Tuning a minibinder against a bacterial EIIA protein

The starting design is a 70-residue minibinder with three helices, all of which touch its target, the EIIA component of the bacterial ascorbate-specific phosphotransferase system. Every structure and every effect on binding described here is computed rather than measured.

Target sequence: MLRYFLENDLVNITNKHPDNWEDAIRVSGEVLKNNGLVNDVYIEQVISDVKQYGPYIVIVPGVAMPHSSARNKGVLGTGIGLTIMPDKVSFEEGNPDKEAKLFFMLAAKDSDTHVKNIASLSDMLMEDEMIDDLMTVKSMDDYKNVMKKHNM

Starting design: SEEEKIERLVEQAPDIMDKLANGDKDEAREDLKELLKEVMDNDKAKPIIVEEFGKQLDKERKRRKKERNQ

Modelled complex:
């Protein structure tokens, strides 16, 4: 999947330091919005869902998958966008299990494609050293080195 | 009941993850389709299913790391 993000302009290695987790979700939505896959309605709905249900989108330590169940509210296409923050962002003060540096925002309009994307993403995240290596990325050259190491 | 349906889907997550990682990927994707449908359609199920999926993903990732180091 690392090649997918690069070839579709769906990866953003940002120097922005979000003010809070809400701002981090907005920053992580930019790559999908710039590619016409979501709009601000969807991004604000993701924030609203996290406020309502807690930070369930932090799926493993260091990794968030921002998404909303609200079909058709600002979803314009199907895809996954990767944003790598310069530092970990806290979703719950004092809880290291609810921090994220890697943000995989999910957009789903076509369910069959979405299932394939989630399966592919899951397989990538299970790859030994993958999350640790992505945590060290500070530039596109670093990103391409991770791609070469994992042959992705 | 709705709670029983959610519990059944949560109980499937370990098997789905094992198939995805170590087994029949086509079967895993078919089973994953059911989980993702509930995540998309059911706000009460969403946080429960997503957290369990993440837990199983992390467990498999750590298992692979341990096996590689042996």
């Amino acid at each position: 999947m690392l090649r997918y993000f690069l070839e579709n302009d769906l990866v953003n290695i940002t120097n922005k330091h979000p003010d809070n987790w809400e701002d981090a979700i907005r920053v992580s939505g930019e790559v999908l919005k710039n590619n016409g896959l979501v709009n601000d309605v969807y991004i604000e709905q993701v924030i609203s869902d996290v406020k309502q249900y807690g930070p369930y989108i932090v799926i493993v330590p260091g990794v968030a998958m921002p998404h909303s169940s609200a079909r058709n509210k600002g979803v314009l296409g199907t895809g996954i966008g990767l944003t790598i923050m310069p530092d970990k962002v806290s979703f719950e003060e004092g809880n290291p299990d609810k921090e994220a540096k890697l943000f995989f925002m999910l957009a789903a309009k076509d369910s069959d494609t979405h299932v394939k994307n989630i399966a592919s993403l899951s397989d990538m995240l299970m790859e030994d050293e993958m999350i640790d290596d992505l945590m060290t990325v500070k530039s596109m050259d670093d990103y391409k080195n991770v791609m070469k190491k994992h042959n992705m | 009941s709705e709670e029983e349906k959610i519990e059944r889907l949560v109980e499937q997550a370990p098997d789905i993850m094992d198939k995805l990682a170590n087994g029949d990927k086509d079967e895993a994707r078919e089973d994953l389709k059911e989980l993702l449908k509930e995540v998309m359609d059911n706000d009460k199920a969403k946080p429960i299913i997503v957290e369990e999926f993440g837990k199983q993903l992390d467990k498999e990732r750590k298992r692979r790391k341990k096996e590689r180091n042996q």

The binder's first helix rests against target Ala119 and Met126. Its second helix covers target Val115, Ile118 and Ala119, with salt bridges to Arg71, Asp112 and Asp123 around them. The third runs from target Tyr53, Tyr56 and Ser69, past Val60, to Leu125, Met126 and Asp128. Each round makes one substitution in the template, meaning the best design so far.

Round 1. K46M leaves predicted affinity about where it was. Early in the third helix, binder Lys46 forms a salt bridge with target Asp49 and hydrogen bonds to Tyr56 and Ser69. Methionine gives up these polar interactions and simply rests against Ser69. They may be worth little on balance, since lysine must shed water to make them. The starting design remains the template.

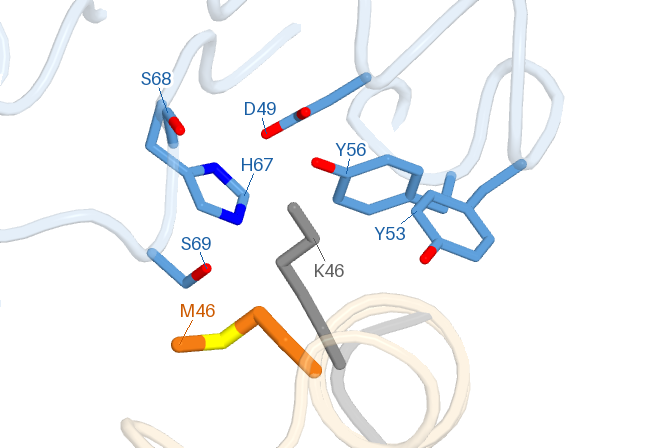
K46M, with the old side chain in gray, the new one in orange, and target residues including Asp49, Tyr56 and Ser69 in blue. Only one of the repeated predictions is pictured each time, with dashes for its possible hydrogen bonds; the text goes by what most predictions agree on, which may be fewer bonds.

Round 2. K46L is predicted to make no real difference to binding. Leucine also loses the salt bridge and hydrogen bonds, and lies against target His67 and Ser69. Nonpolar contact seems able to stand in for the lysine's interactions without bettering them, so Lys46 stays.

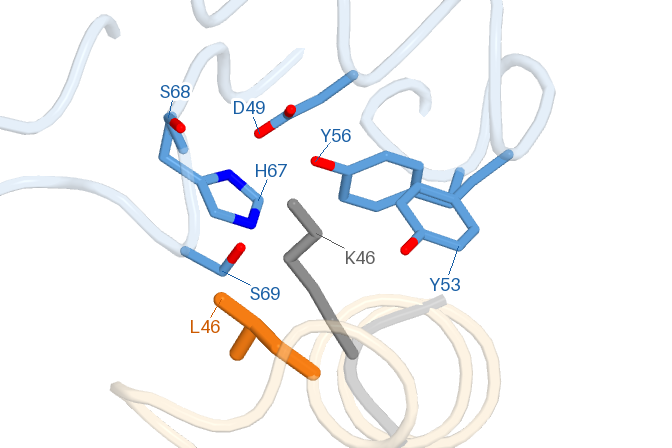
K46L among target Asp49, Tyr56, His67 and Ser69.

Round 3. L57K is predicted to impair binding severely. Binder Leu57, midway along the third helix, nestles against target Ser122, Leu125 and Met126. With lysine there, the binder cannot be placed reliably on the target, so there are no new contacts to read. A likely cause is the loss of a well-fitted hydrophobic side chain, perhaps compounded by burying a charge.

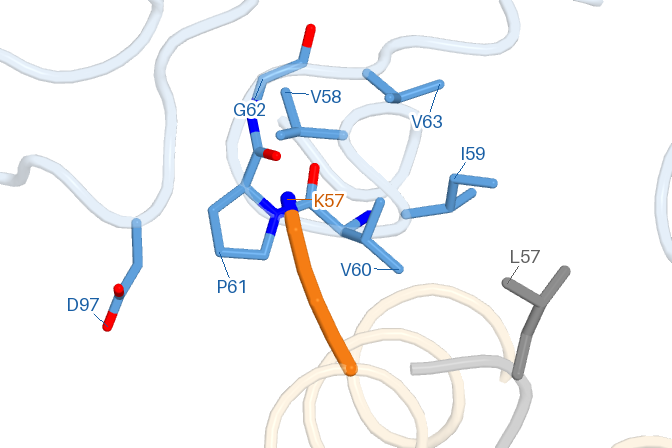
L57K laid onto the template's pose, near target Ile59, Val60 and Pro61.

Round 4. With R68D, predicted affinity is lower. Near the binder's C-terminus, Arg68 lies against target Asp128 and forms a salt bridge with it. Aspartate puts a negative charge beside that same carboxylate, probably turning attraction into repulsion.

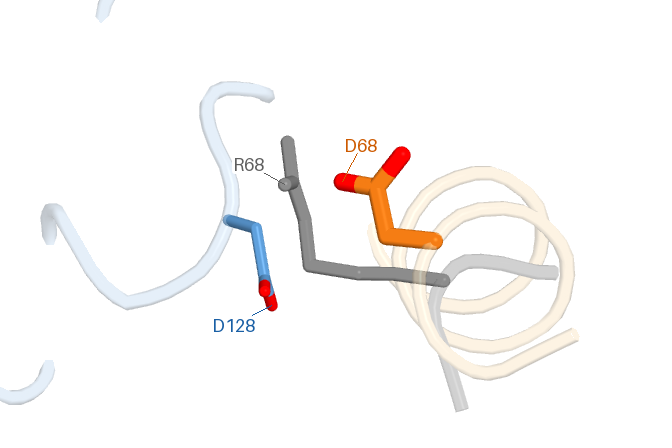
R68D beside target Asp128.

Round 5. K55R has no appreciable effect on predicted binding and is set aside. Lysine and arginine both merely graze target Ile59 from this third-helix position. The swap keeps the charge and gives the target little that is new.

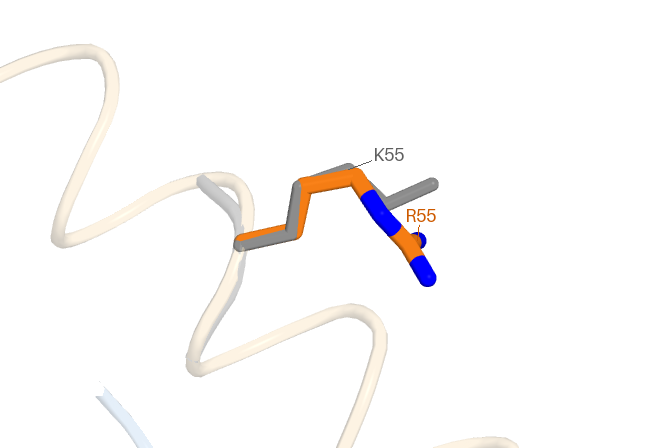
K55R, with no target residue close enough to be drawn.

Round 6. The A21Y variant is predicted to bind more weakly. Ala21, in the binder's first helix, touches target Met126, and tyrosine does too. However, binder Met17 loses its own contact with Met126, and the second helix loses contacts with target Val115 and Ala119. The large ring may crowd a spot that suits a methyl group, nudging the binder out of position.

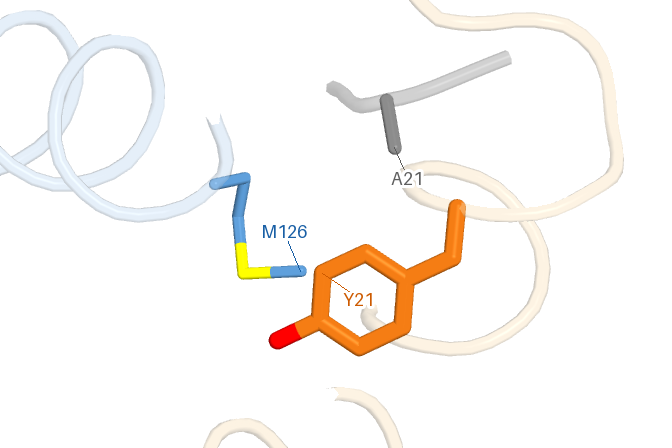
A21Y next to target Met126.

Round 7. G54N is predicted to diminish binding sharply. Gly54, in the binder's third helix, only brushes target Ile59 and Val60. Asparagine presses against Ile59 and hydrogen bonds to the backbone of target Tyr56, while binder Leu57 loses touch with target Leu125. Glycine's lack of a side chain plausibly lets the helix sit close, an advantage that a new hydrogen bond does not replace.

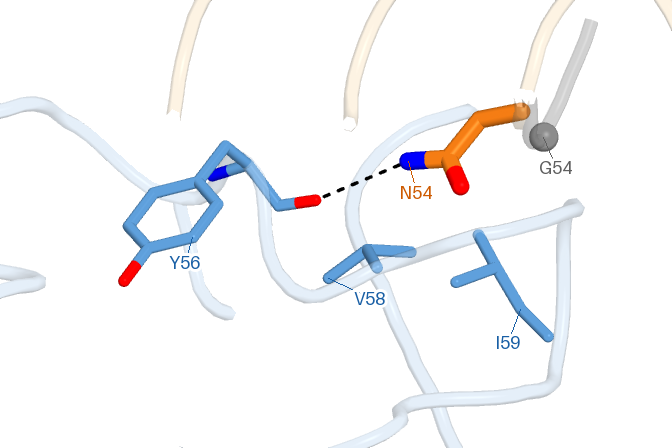
G54N with target Tyr56, Val58 and Ile59.

Round 8. Predicted affinity is far lower with L57S. As with lysine, no dependable arrangement of the complex emerges. Serine is small and uncharged, so a buried charge cannot explain both results. The simpler inference is that the patch around target Leu125 and Met126 needs the nonpolar bulk that leucine supplies.

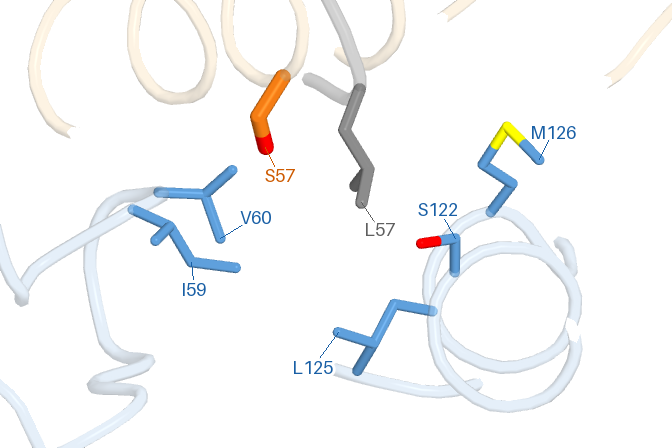
L57S laid onto the template's pose, with target Val60, Ser122, Leu125 and Met126.

Round 9. R61H is predicted to impair binding. From the third helix, binder Arg61 lies against target Met126 and Ile131, a reminder that arginine's long side chain can pack as well as pair charges. The shorter histidine keeps only Ile131, and binder Leu20 and Arg29 lose contact with target Ala119. Reach may be what matters at this position.

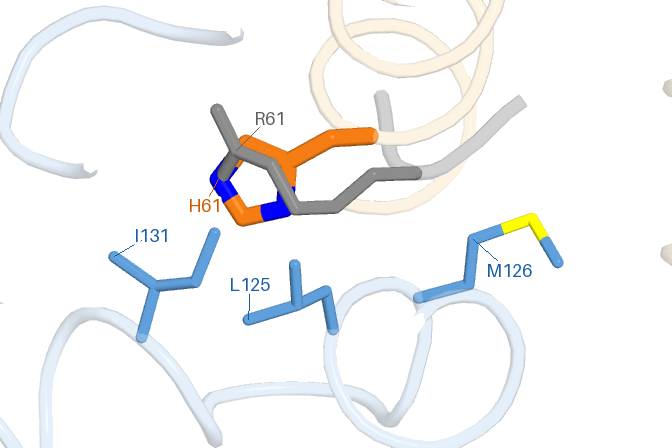
R61H near target Leu125, Met126 and Ile131.

Round 10. D43K leaves predicted binding essentially unchanged. In the loop before the third helix, binder Asp43 touches target Tyr53 and hydrogen bonds to Ser69. Lysine keeps the first contact and drops the second. Neither that bond nor the negative charge appears essential, but the template stays as it is.

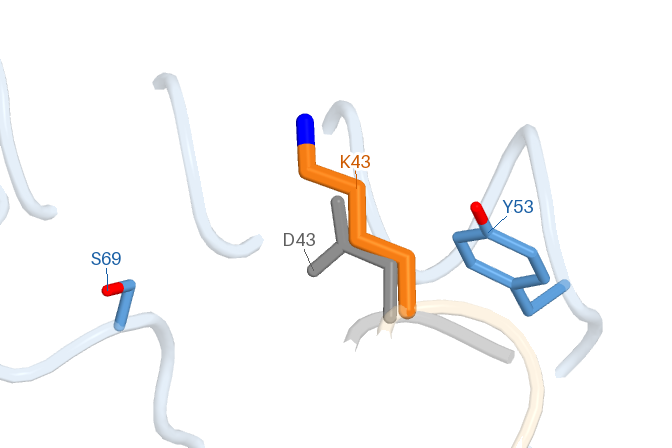
D43K beside target Tyr53 and Ser69.

Round 11. With P47L, the design is predicted to bind more weakly. Binder Pro47 sits against target Tyr53 and Tyr56 near the start of the third helix. Leucine keeps both and adds Ser69, yet the second helix loses contacts with target Val115 and Ala119. Proline's compact, rigid ring may seat this end of the binder in a way that helps the rest fit.

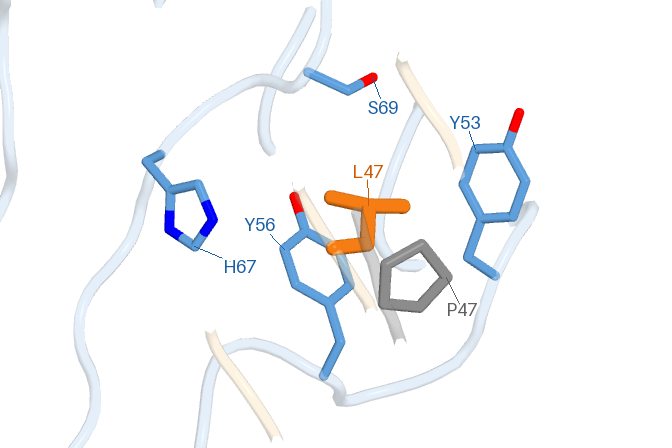
P47L among target Tyr53, Tyr56, His67 and Ser69.

Round 12. Predicted affinity holds steady with E51K, which is not kept. Binder Glu51, in the third helix, touches target Tyr56 and forms a salt bridge with Lys98, whereas lysine finds no lasting partner. The bridge between binder Asp41 and target Arg71 disappears too. These pairs may add little, as is common when water competes for the charges.

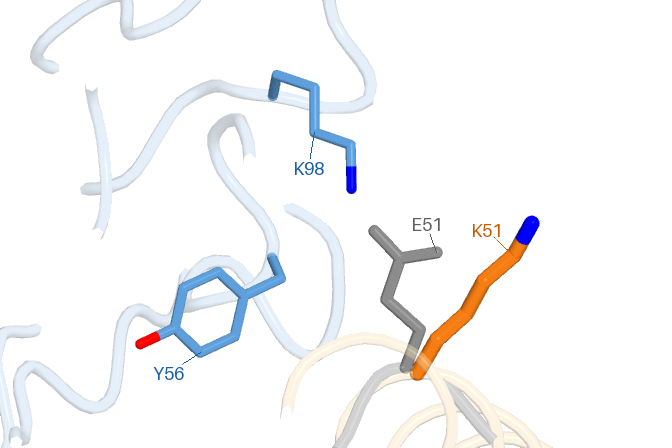
E51K with target Tyr56 and Lys98.

Round 13. K65I is predicted neither to boost nor to diminish binding. Late in the third helix, binder Lys65 skims target Asp128 and Asp132, and isoleucine skims only Asp128. The position seems too peripheral for its charge to matter, and the starting design is still the template.

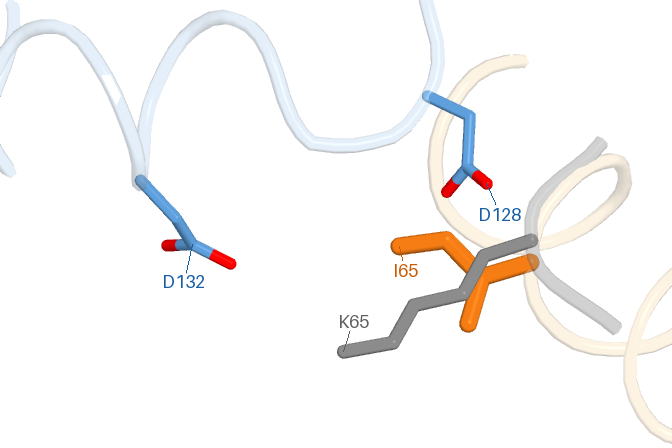
K65I near target Asp128 and Asp132.

Round 14. K25W is predicted to improve binding. Lys25, in the binder's second helix, forms a salt bridge with target Asp123. Tryptophan instead spreads across Ala119, Ser120 and Asp123 on the target helix. Small side chains such as alanine and serine leave room for a flat ring, and covering that surface probably outweighs the lost bridge. The gain comes even though binder Arg29 slips away from target Val115 and Ala119, and binder Leu57 from target Met126. This variant becomes the template.

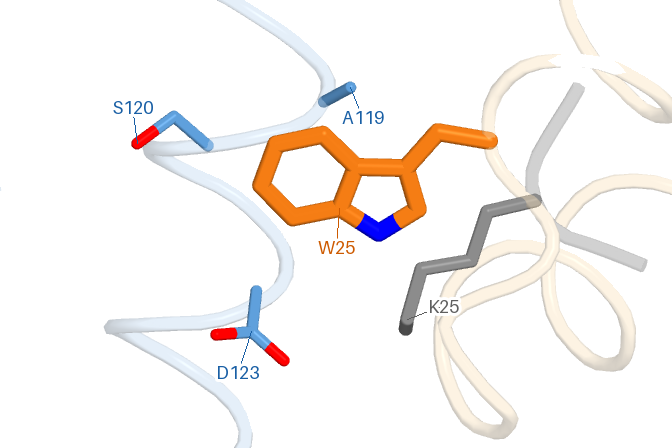
K25W with target Ala119, Ser120 and Asp123.

Round 15. Adding K46R gives a design predicted to bind more tightly. In the current template, binder Lys46 pairs with target Asp49 and touches Tyr53 and Tyr56. Arginine keeps the salt bridge while lying against target Tyr56, His67, Ser68 and Ser69. Nearby, binder Met40 gains a backbone-to-backbone hydrogen bond with target Ala70, while binder Asp43 lets go of Tyr53 and Ser69. Methionine and leucine, tried on the earlier template, touched this target loop but gave up the bridge, so arginine's advantage may lie in combining charge with broad contact. The template now carries K25W+K46R.

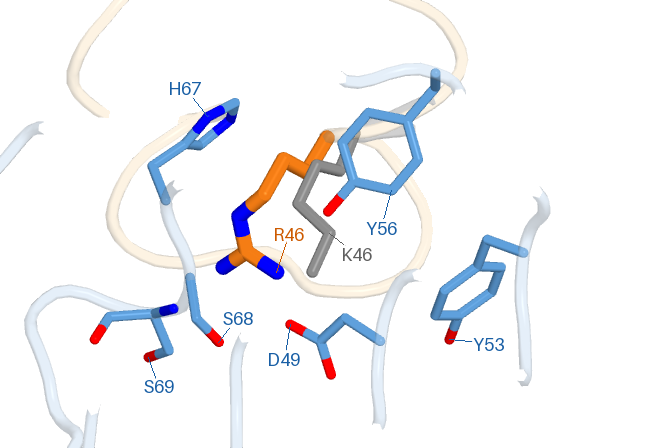
K46R among target Asp49, Tyr56, His67, Ser68 and Ser69.

Round 16. L36V brings little change in predicted affinity. Binder Leu36, in the second helix, touches target Val115 and Ile118, while valine touches His114 and Val115. Binder Arg29 and Phe53 gain contacts as Ala21 and Trp25 lose some, and the shifts may roughly cancel. The template keeps its leucine.

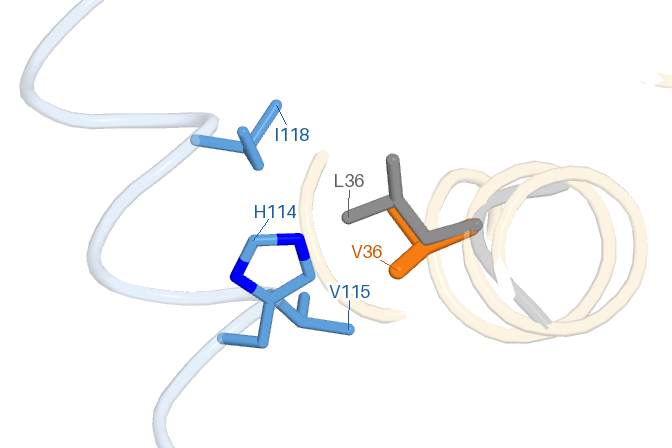
L36V beside target His114, Val115 and Ile118.

The best design overall is K25W+K46R. It is predicted to bind much more tightly than the starting design, and its interface is modelled with confidence.

Final design: SEEEKIERLVEQAPDIMDKLANGDWDEAREDLKELLKEVMDNDKARPIIVEEFGKQLDKERKRRKKERNQ

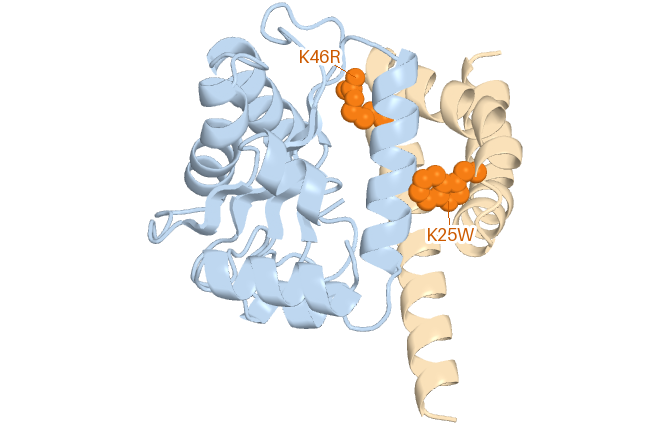
The whole final complex, with the target in pale blue, the binder in pale orange, and the K25W+K46R side chains as orange spheres.

Against this target, the predictions favor a close-fitting binder with a hydrophobic anchor. Binder Leu57 supplies that anchor beside target Ser122 and Leu125, while nonpolar residues at binder positions 32 and 36 cover the surface around target Val115. A broad aromatic ring at binder position 25 suits the patch at target Ala119 and Ser120. Arginine is favored at three binder positions: 46, to pair with target Asp49 and lie along the loop from His67 to Ser69; 61, for its reach near target Ile131; and 68, to meet target Asp128 and Glu129.

The predictions argue against a polar or charged residue at binder position 57, an acid at 68, a shorter side chain such as histidine at 61, and added bulk at Ala21, Pro47 or Gly54, even when it brings new contacts. Binder positions 43, 51, 55 and 65 tolerate the substitutions tried, with no predicted gain.